Nanobody variants against a SnoaL-like domain-containing protein

Target, a SnoaL-like domain-containing protein from Flavobacteriales (possibly a single domain of it): MIQSVNGEVNNATLIQSVMSAYCRRLDLQQWEDWRFLMSDDATFEFENVEGQRIAYFNDPTEFIKVCIDHLKDTVTVHHLHNSEILSMDEGSAEVVWAMEDRLYFSKTDSREESYFHGYGHYHISFVKNTEKWLISKLKLKRVRMEQQ

Starting nanobody, numbered sequentially along the chain: QVQLQESGGGLVQAGGSLRLSCAASGRIFINYVIGWFRQAPGKEREFVAAILLANDDTKYVDSVKGRFTISRDNSKNTVYLEMNSLKPEDTAVYYCGATYSMYDAWDNERLYKYWGQGTQVTVSS

The two are predicted to dock like this:
């Protein structure tokens, strides 16, 4: 059954919606609305294909400032794919998504190729605050990165 | 925002040495990569060397391995390119640039968002 028995949206569906909004708001560069998906103490970690940490942020404001700066004049496309719930209780969850992203220059000429195309897994920790699920930890483990 | 300024270029005899400096100012995040690129007349800009500020990991183009060393001085927000055993084919304008490490694409000039003005290196035979 897709709908809940008594009309409530289940936690797995709400969490999927948070990560869908994460990708859409990032691609639309809706930075303030993007921030609302993150807990105040959220951390963000990026590992290369060798499993080495290449970036780490322990402050959502700092992470967003870096993204604003880096993605200026860039069009991004972030797609989530299959997910795996590793754990879930009333107030926390751990979920992994397969994902890919592409970065394009935002020039008006006929450039069709991305200058970056990456594949990996988002390992996301969630906490529930009142009635909202928030990202408390995001780790991107790269599997493949291609560039022009 | 980051501002970058190169210095240390000049004229040198083949076999000689130079040290280039890239002074970074503004907001410097530990997640930056600082890279050196060069452009000879009539050629495209090519990658030379880069360093990740978070852990000092480095990358070099094959043609400079063993001759060039990239390093940094934490107290000065300055990245250095030590160039030894210089050859006439090293003649170029050298640029430093900055990118974010999240994409692990240190040799891709298209990911570099900030650039200095360049410093000329001329190697005479």
């Amino acid at each position: 059954m897709i709908q809940s028995v008594n009309g409530e949206v289940n936690n797995a569906t709400l969490i999927q919606s948070v990560m869908s909004a994460y990708c859409r708001r990032l691609d639309l560069q809706q930075w303030e609305d993007w921030r609302f998906l993150m807990s105040d103490d959220a951390t963000f970690e990026f590992e290369n294909v060798e499993g080495q940490r290449i970036a780490y942020f322990n402050d959502p404001t700092e992470f967003i400032k870096v993204c604003i700066d880096h993605l200026k004049d860039t069009v991004t496309v972030h797609h989530l794919h299959n997910s795996e719930i590793l754990s879930m209780d009333e107030g926390s969850a751990e979920v992994v998504w397969a994902m890919e992203d592409r970065l394009y220059f935002s020039k008006t000429d006929s450039r069709e190729e991305s200058y970056f195309h990456g594949y990996g897994h988002y390992h996301i920790s969630f906490v529930k605050n009142t009635e909202k699920w928030l990202i408390s930890k995001l780790k991107l483990k790269r599997v493949r990165m291609e560039q022009q | 925002q980051v501002q970058l300024q190169e210095s240390g270029g000049g004229l040198v005899q083949a076999g000689g040495s130079l040290r280039l400096s890239c002074a970074a100012s503004g907001r410097i995040f530990i997640n930056y990569v600082i890279g050196w690129f060069r452009q000879a007349p009539g050629k495209e800009r090519e990658f030379v060397a880069a360093i990740l500020l978070a852990n000092d990991d480095t990358k070099y183009v094959d043609s400079v391995k063993g001759r060039f060393t990239i390093s940094r001085d934490n107290s000065k927000n300055t990245v250095y390119l030590e160039m030894n055993s210089l050859k006439p084919e090293d003649t170029a304008v050298y640029y430093c640039g900055a990118t974010y490490s999240m994409y692990d694409a240190w040799d891709n000039e298209r990911l570099y968002k900030y650039w200095g003005q360049g410093t000329q290196v001329t190697v005479s035979s």

All structures and binding outcomes here are computed predictions, not experimental measurements.

1. Ala54→Met in CDR2 and Met102→Leu in CDR3. Predicted binding is stronger than for the starting design, and this variant becomes the reference. Ala54 has no stable partner, whereas the longer Met54 lies against target Arg53, Ala55 and Tyr56. Leu102 keeps methionine's contacts with target Phe46 and Phe57, and binder Ser101 gains packing against target Ile54. The wider coverage of this target strand may explain the gain, though neither edit is tested alone.

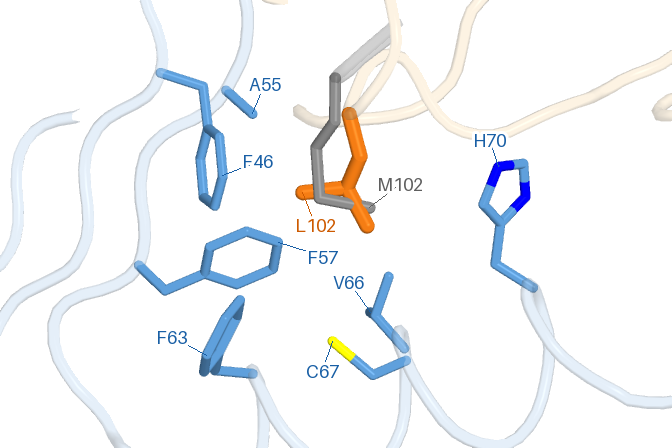
Met102→Leu beside target Phe46, Phe57 and His70, with the old side chain gray, the new one orange and target residues blue. Throughout, dashed lines are the polar contacts of just the one model drawn; some don't hold up in repeat predictions, and the text doesn't count them.

2. Leu52→Ile in CDR2 and Tyr103→Thr in CDR3. The variant is predicted to bind more tightly, and both edits carry forward. Binder position 52 touches target Ile54 either way. Tyr103 reaches target His70, Leu71, Leu103 and Phe116, while the small threonine keeps only Phe116. Binder Leu102 now meets target His70, so removing the ring may let the loop settle better.

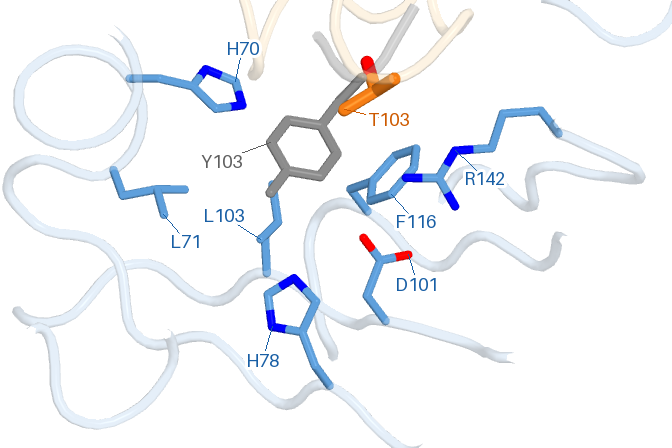
Tyr103→Thr among target His70, Leu71, Leu103 and Phe116.

3. Lys59→Ser in CDR2 and Tyr114→Ile in CDR3. These edits are expected to reduce affinity and are dropped. Neither residue at position 59 consistently touches the target. Isoleucine cannot replace tyrosine's hydrogen bond to target Asp69, and binder Leu102 and Lys113 both lose target His70. A looser hold on this helix is the likely cost, despite a new bond from Lys113 to the backbone of target Lys72.

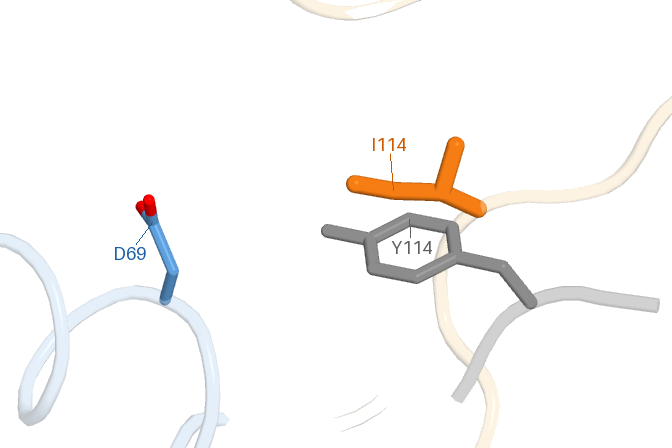
Tyr114→Ile next to target Asp69.

4. Leu102→Trp and Asp107→Glu, both in CDR3. Predicted binding is weaker, so the reference stands. Either acid at position 107 hydrogen-bonds to target Gln147. Tryptophan keeps leucine's target partners, Phe46, Phe57 and His70, and adds Ala55, Phe63, Val66 and Cys67. The contacts do not explain the loss, although the large ring may crowd the pocket.

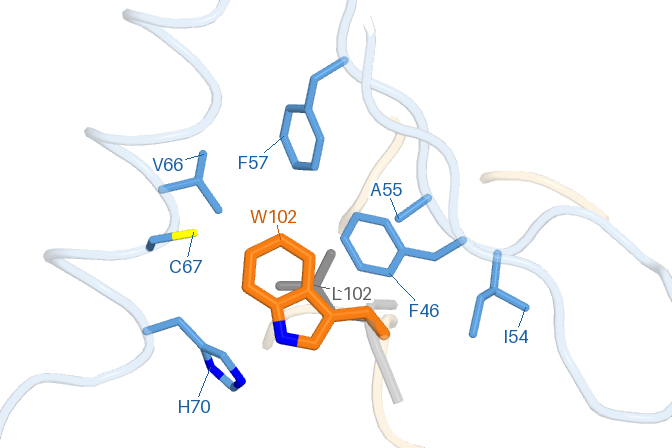
Leu102→Trp among target Phe46, Phe57, Val66, Cys67 and His70.

5. Phe29→Tyr in CDR1 and Ser101→Asp in CDR3. This is expected to be a much weaker binder and is set aside. In the reference, Phe29 rests on target Val66 and Ser101 hydrogen-bonds to the backbone of target Ile54. The variant cannot be placed reliably, so its contacts are unknown. A charge beside that hydrophobic isoleucine could be costly.

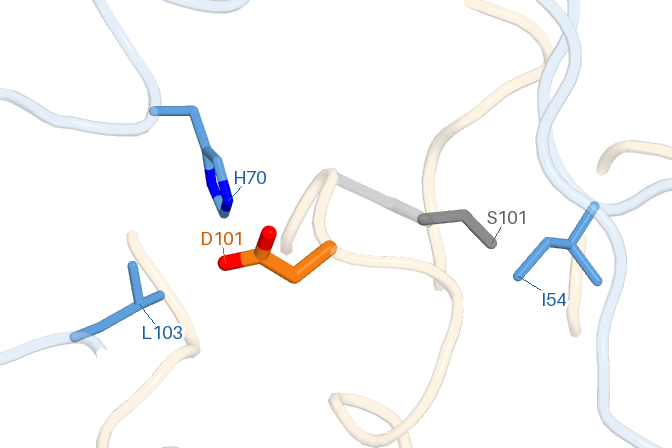
Ser101→Asp overlaid on the reference pose, near target Ile54, His70 and Leu103.

6. Tyr100→Gln and Asp104→Val, both in CDR3. The variant is predicted to bind far more weakly and is not kept. Gln100 still touches target Val66 and His70 but loses tyrosine's packing and hydrogen bond with Asp69. Val104 retains target Met145 while giving up Asn48 and Ile54. Binder Lys113 also loses its bond to the backbone of target His70. Either edit could be responsible.

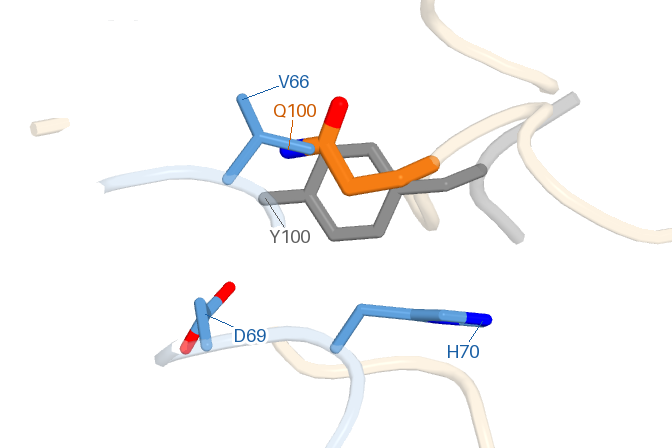
Tyr100→Gln beside target Val66, Asp69 and His70.

7. Ser101→Met and Asp104→Met. Predicted binding is much weaker, and the reference is unchanged. Met101 touches target Ile54 without serine's backbone hydrogen bond, and Met104 keeps only target Met145. Farther along, binder Arg110 and Leu111 lose target Phe105 and Tyr115, respectively. Target Arg111 gains a salt bridge with binder Glu109 but also sits against the like-charged binder Arg110. Two long side chains may disturb how the whole loop lies.

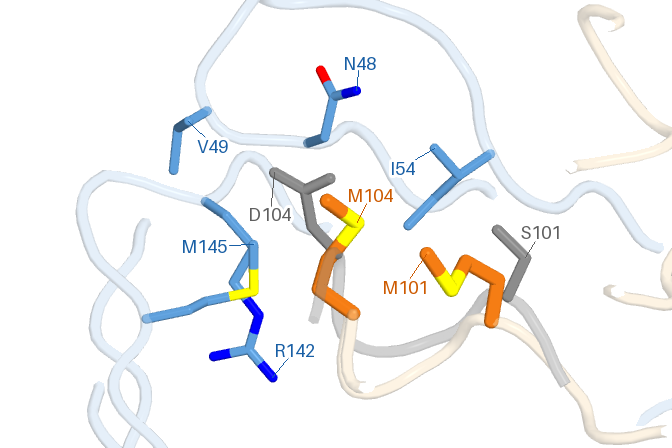
Ser101→Met and Asp104→Met with target Asn48, Ile54 and Met145.

8. Leu102→Trp and Tyr114→Asn. The pair is expected to reduce affinity sharply and is discarded. Tryptophan adds contacts with target Val66 and Cys67 and a hydrogen bond to His70. The short Asn114 loses the bond to target Asp69, while binder Lys113 trades packing on target His70 for a backbone bond to Lys72. The resemblance to variants 3 and 4 suggests that both edits may contribute.

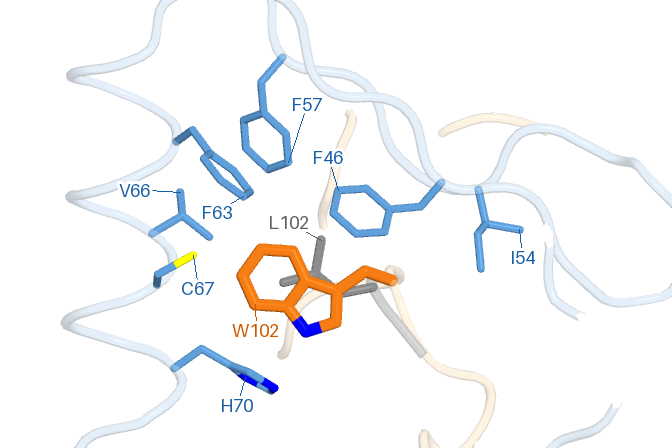
Leu102→Trp surrounded by target Phe46, Phe57, Val66 and His70.

9. Tyr100→Gly and Tyr114→Arg. Predicted binding is far weaker, and neither edit is retained. Both reference tyrosines hydrogen-bond to target Asp69, and Tyr100 also covers target Val66 and His70. Arginine could in principle pair with the aspartate, but no dependable complex emerges. Removing both rings plausibly leaves too little to hold the helix.

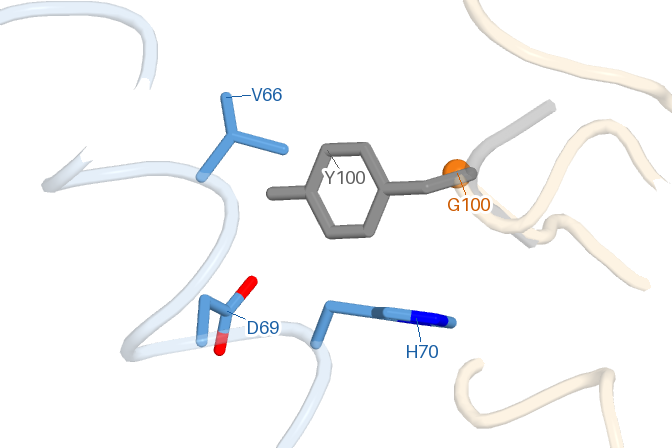
Tyr100→Gly overlaid on the reference pose, with target Val66, Asp69 and His70.

10. Ala105→Val and Arg110→Met, both in CDR3. The edits are expected to enhance affinity, and the variant becomes the reference. Ala105 has no persistent contact in the outgoing reference, whereas valine reaches target Phe116 and Gln147. Met110 lies on target Phe105 as arginine does, but without the charge, and binder Phe29 picks up target Glu62. Nonpolar side chains seem to suit this aromatic patch, though the two contributions cannot be separated.

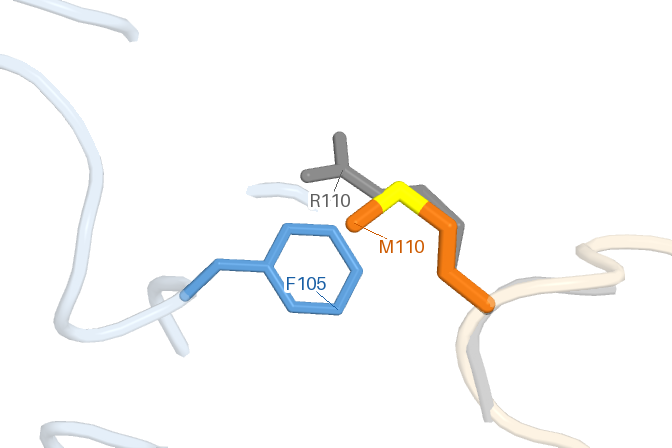
Arg110→Met beside target Phe105, with the old binder overlaid on the new pose.

11. Phe29→Trp and Asn31→Asp, both in CDR1. The variant is predicted to bind more weakly, so the reference stays. Trp29 loses phenylalanine's contacts with target Glu62 and Val66. Asp31 keeps target Phe57 but loses Ala55 and the backbone bond to Tyr56, perhaps because aspartate lacks asparagine's hydrogen-bond donor. A new salt bridge between binder Arg27 and target Glu62 apparently does not compensate.

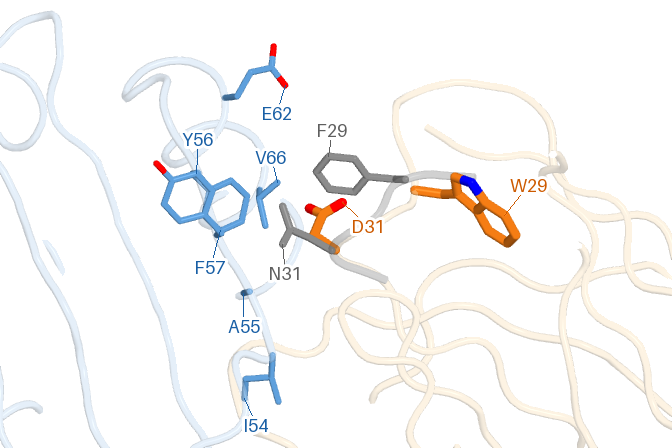
Phe29→Trp and Asn31→Asp with target Ala55, Tyr56, Phe57, Glu62 and Val66.

12. Ser101→Ile and Met110→Tyr. A much weaker binder is expected, and both edits are dropped. Tyr110 keeps target Phe105 and adds packing and a hydrogen bond with Lys107. Ile101 touches target Ile54 but loses the backbone bond. Despite some new contacts elsewhere, binder Tyr100 parts from target Asp69, and binder Phe29 from target Val66. As in variant 7, losing the small serine is a plausible cause.

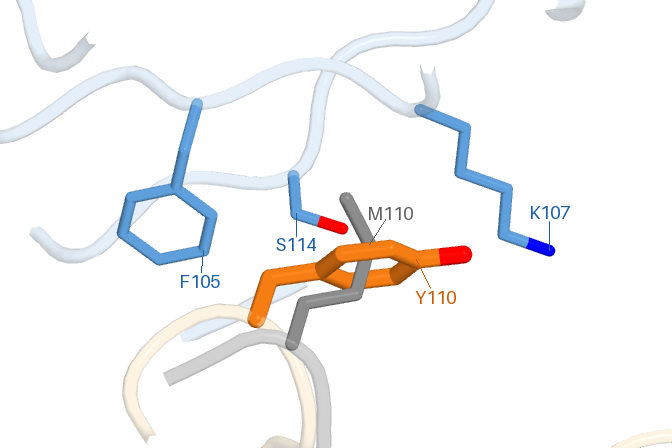
Met110→Tyr near target Phe105, Lys107 and Ser114.

13. Asn31→Ile and Met54→Asp. Predicted binding is much weaker, leaving the reference in place. There, Asn31 bonds to the backbone of target Tyr56, and Met54 spans target Arg53 through Tyr56. The variant's placement is too uncertain to read. By inference, isoleucine removes a hydrogen-bonding group, while aspartate puts a short, charged side chain where a long, nonpolar one fits.

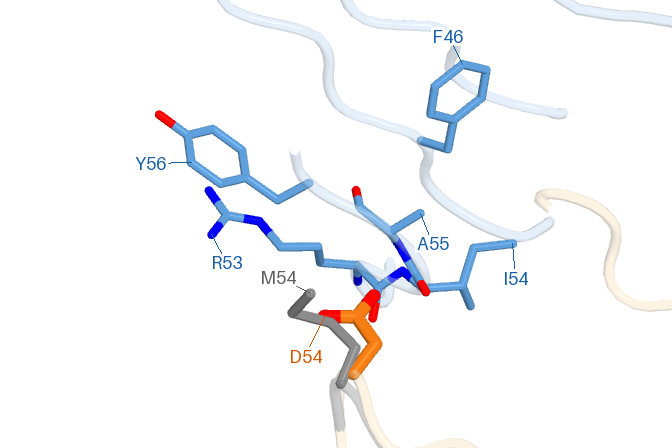
Met54→Asp overlaid on the reference pose, beside target Arg53, Ile54, Ala55 and Tyr56.

14. Tyr100→Phe and Leu111→Ser, both in CDR3. The variant is predicted to bind far more weakly and is rejected. The binder shifts, with Phe100 meeting target Phe116 instead of Val66, Asp69 and His70. Ser111 loses leucine's contacts with target Phe105 and Tyr115, and binder Phe29 and Val105 also shed contacts. The tyrosine hydroxyl, the leucine's bulk or both may set the binder's orientation.

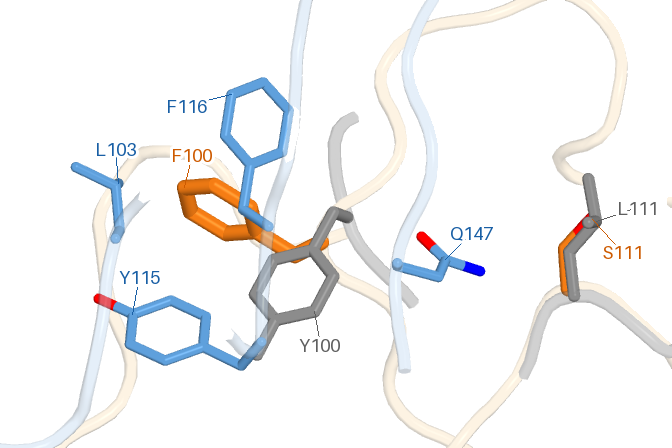
Tyr100→Phe and Leu111→Ser near target Tyr115 and Phe116, with the old binder overlaid on the new pose.

15. Ser101→Gln and Leu102→Pro. These edits are expected to reduce affinity greatly and are not carried forward. The reference residues bond to target Ile54 and occupy the pocket at target Phe46, Phe57 and His70, respectively. The variant yields no trustworthy arrangement. Glutamine may be too long, and proline may bend the loop away from the pocket.

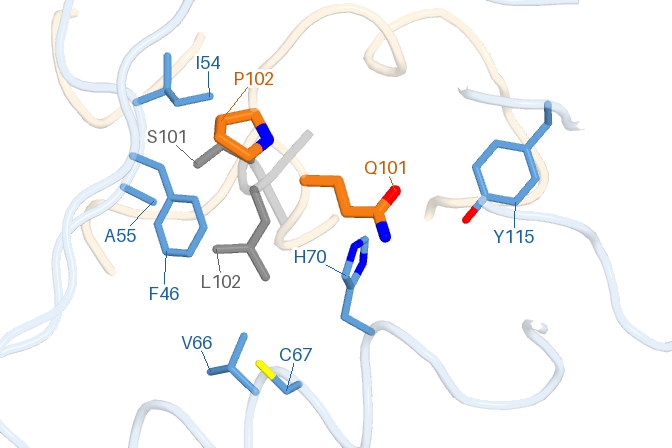
Ser101→Gln and Leu102→Pro overlaid on the reference pose, with target Phe46, Ile54 and His70.

16. Asn31→Trp and Ser101→Phe. Predicted binding is far weaker, and the reference holds. Both original residues hydrogen-bond to the backbone of one target strand, at Tyr56 and Ile54. The new contacts cannot be assigned with confidence, but two bulky rings probably obstruct that close approach.

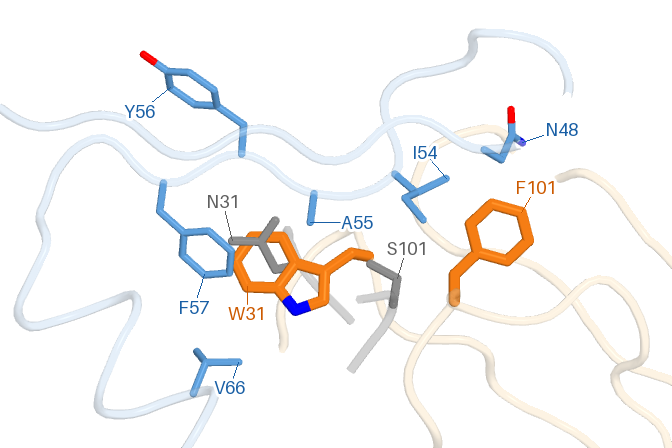
Asn31→Trp and Ser101→Phe with target Ile54, Ala55, Tyr56 and Phe57.

The best design overall is variant 10, carrying Leu52→Ile, Ala54→Met, Met102→Leu, Tyr103→Thr, Ala105→Val and Arg110→Met. Its interface is modelled with confidence, and it is predicted to bind far more tightly than the starting nanobody.

Final sequence: QVQLQESGGGLVQAGGSLRLSCAASGRIFINYVIGWFRQAPGKEREFVAAIILMNDDTKYVDSVKGRFTISRDNSKNTVYLEMNSLKPEDTAVYYCGATYSLTDVWDNEMLYKYWGQGTQVTVSS

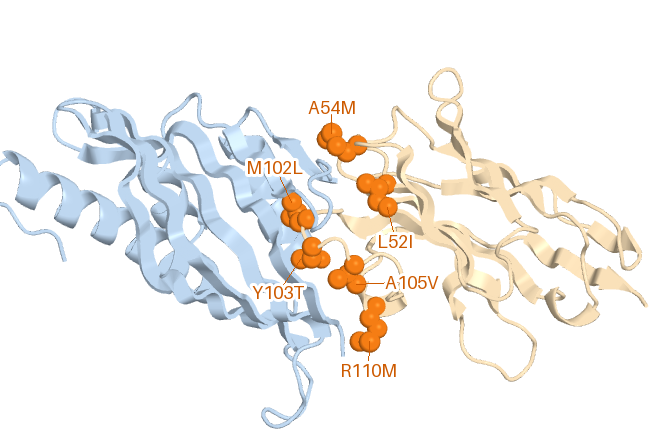
The final complex, with the target pale blue, the binder pale orange and the side chains that differ from the start as orange spheres.

The predictions favor a binder that holds three parts of this target, although paired edits make each single-position preference an inference. Along the target strand from Ile54 to Phe57, they favor small polar residues that bond to the backbone, binder Asn31 and Ser101, flanked by nonpolar Ile52 and Met54, with Asp104 retained. At the target helix from Glu62 to His70, they favor binder Phe29 and Lys113, with Tyr100 and Tyr114 both bonding to target Asp69. Between strand and helix, a medium-sized hydrophobic residue, binder Leu102, suits the pocket. Over target Phe105, Tyr115 and Phe116, they favor compact binder Thr103 and Val105 alongside nonpolar Met110 and Leu111.

The predictions disfavor larger or charged replacements for binder Ser101, tryptophan or proline at 102, and replacing Asn31, Tyr100 or Tyr114. Extra contacts alone are a poor guide: every variant that loses a hydrogen bond to target Ile54, Tyr56 or Asp69 is predicted to bind more weakly.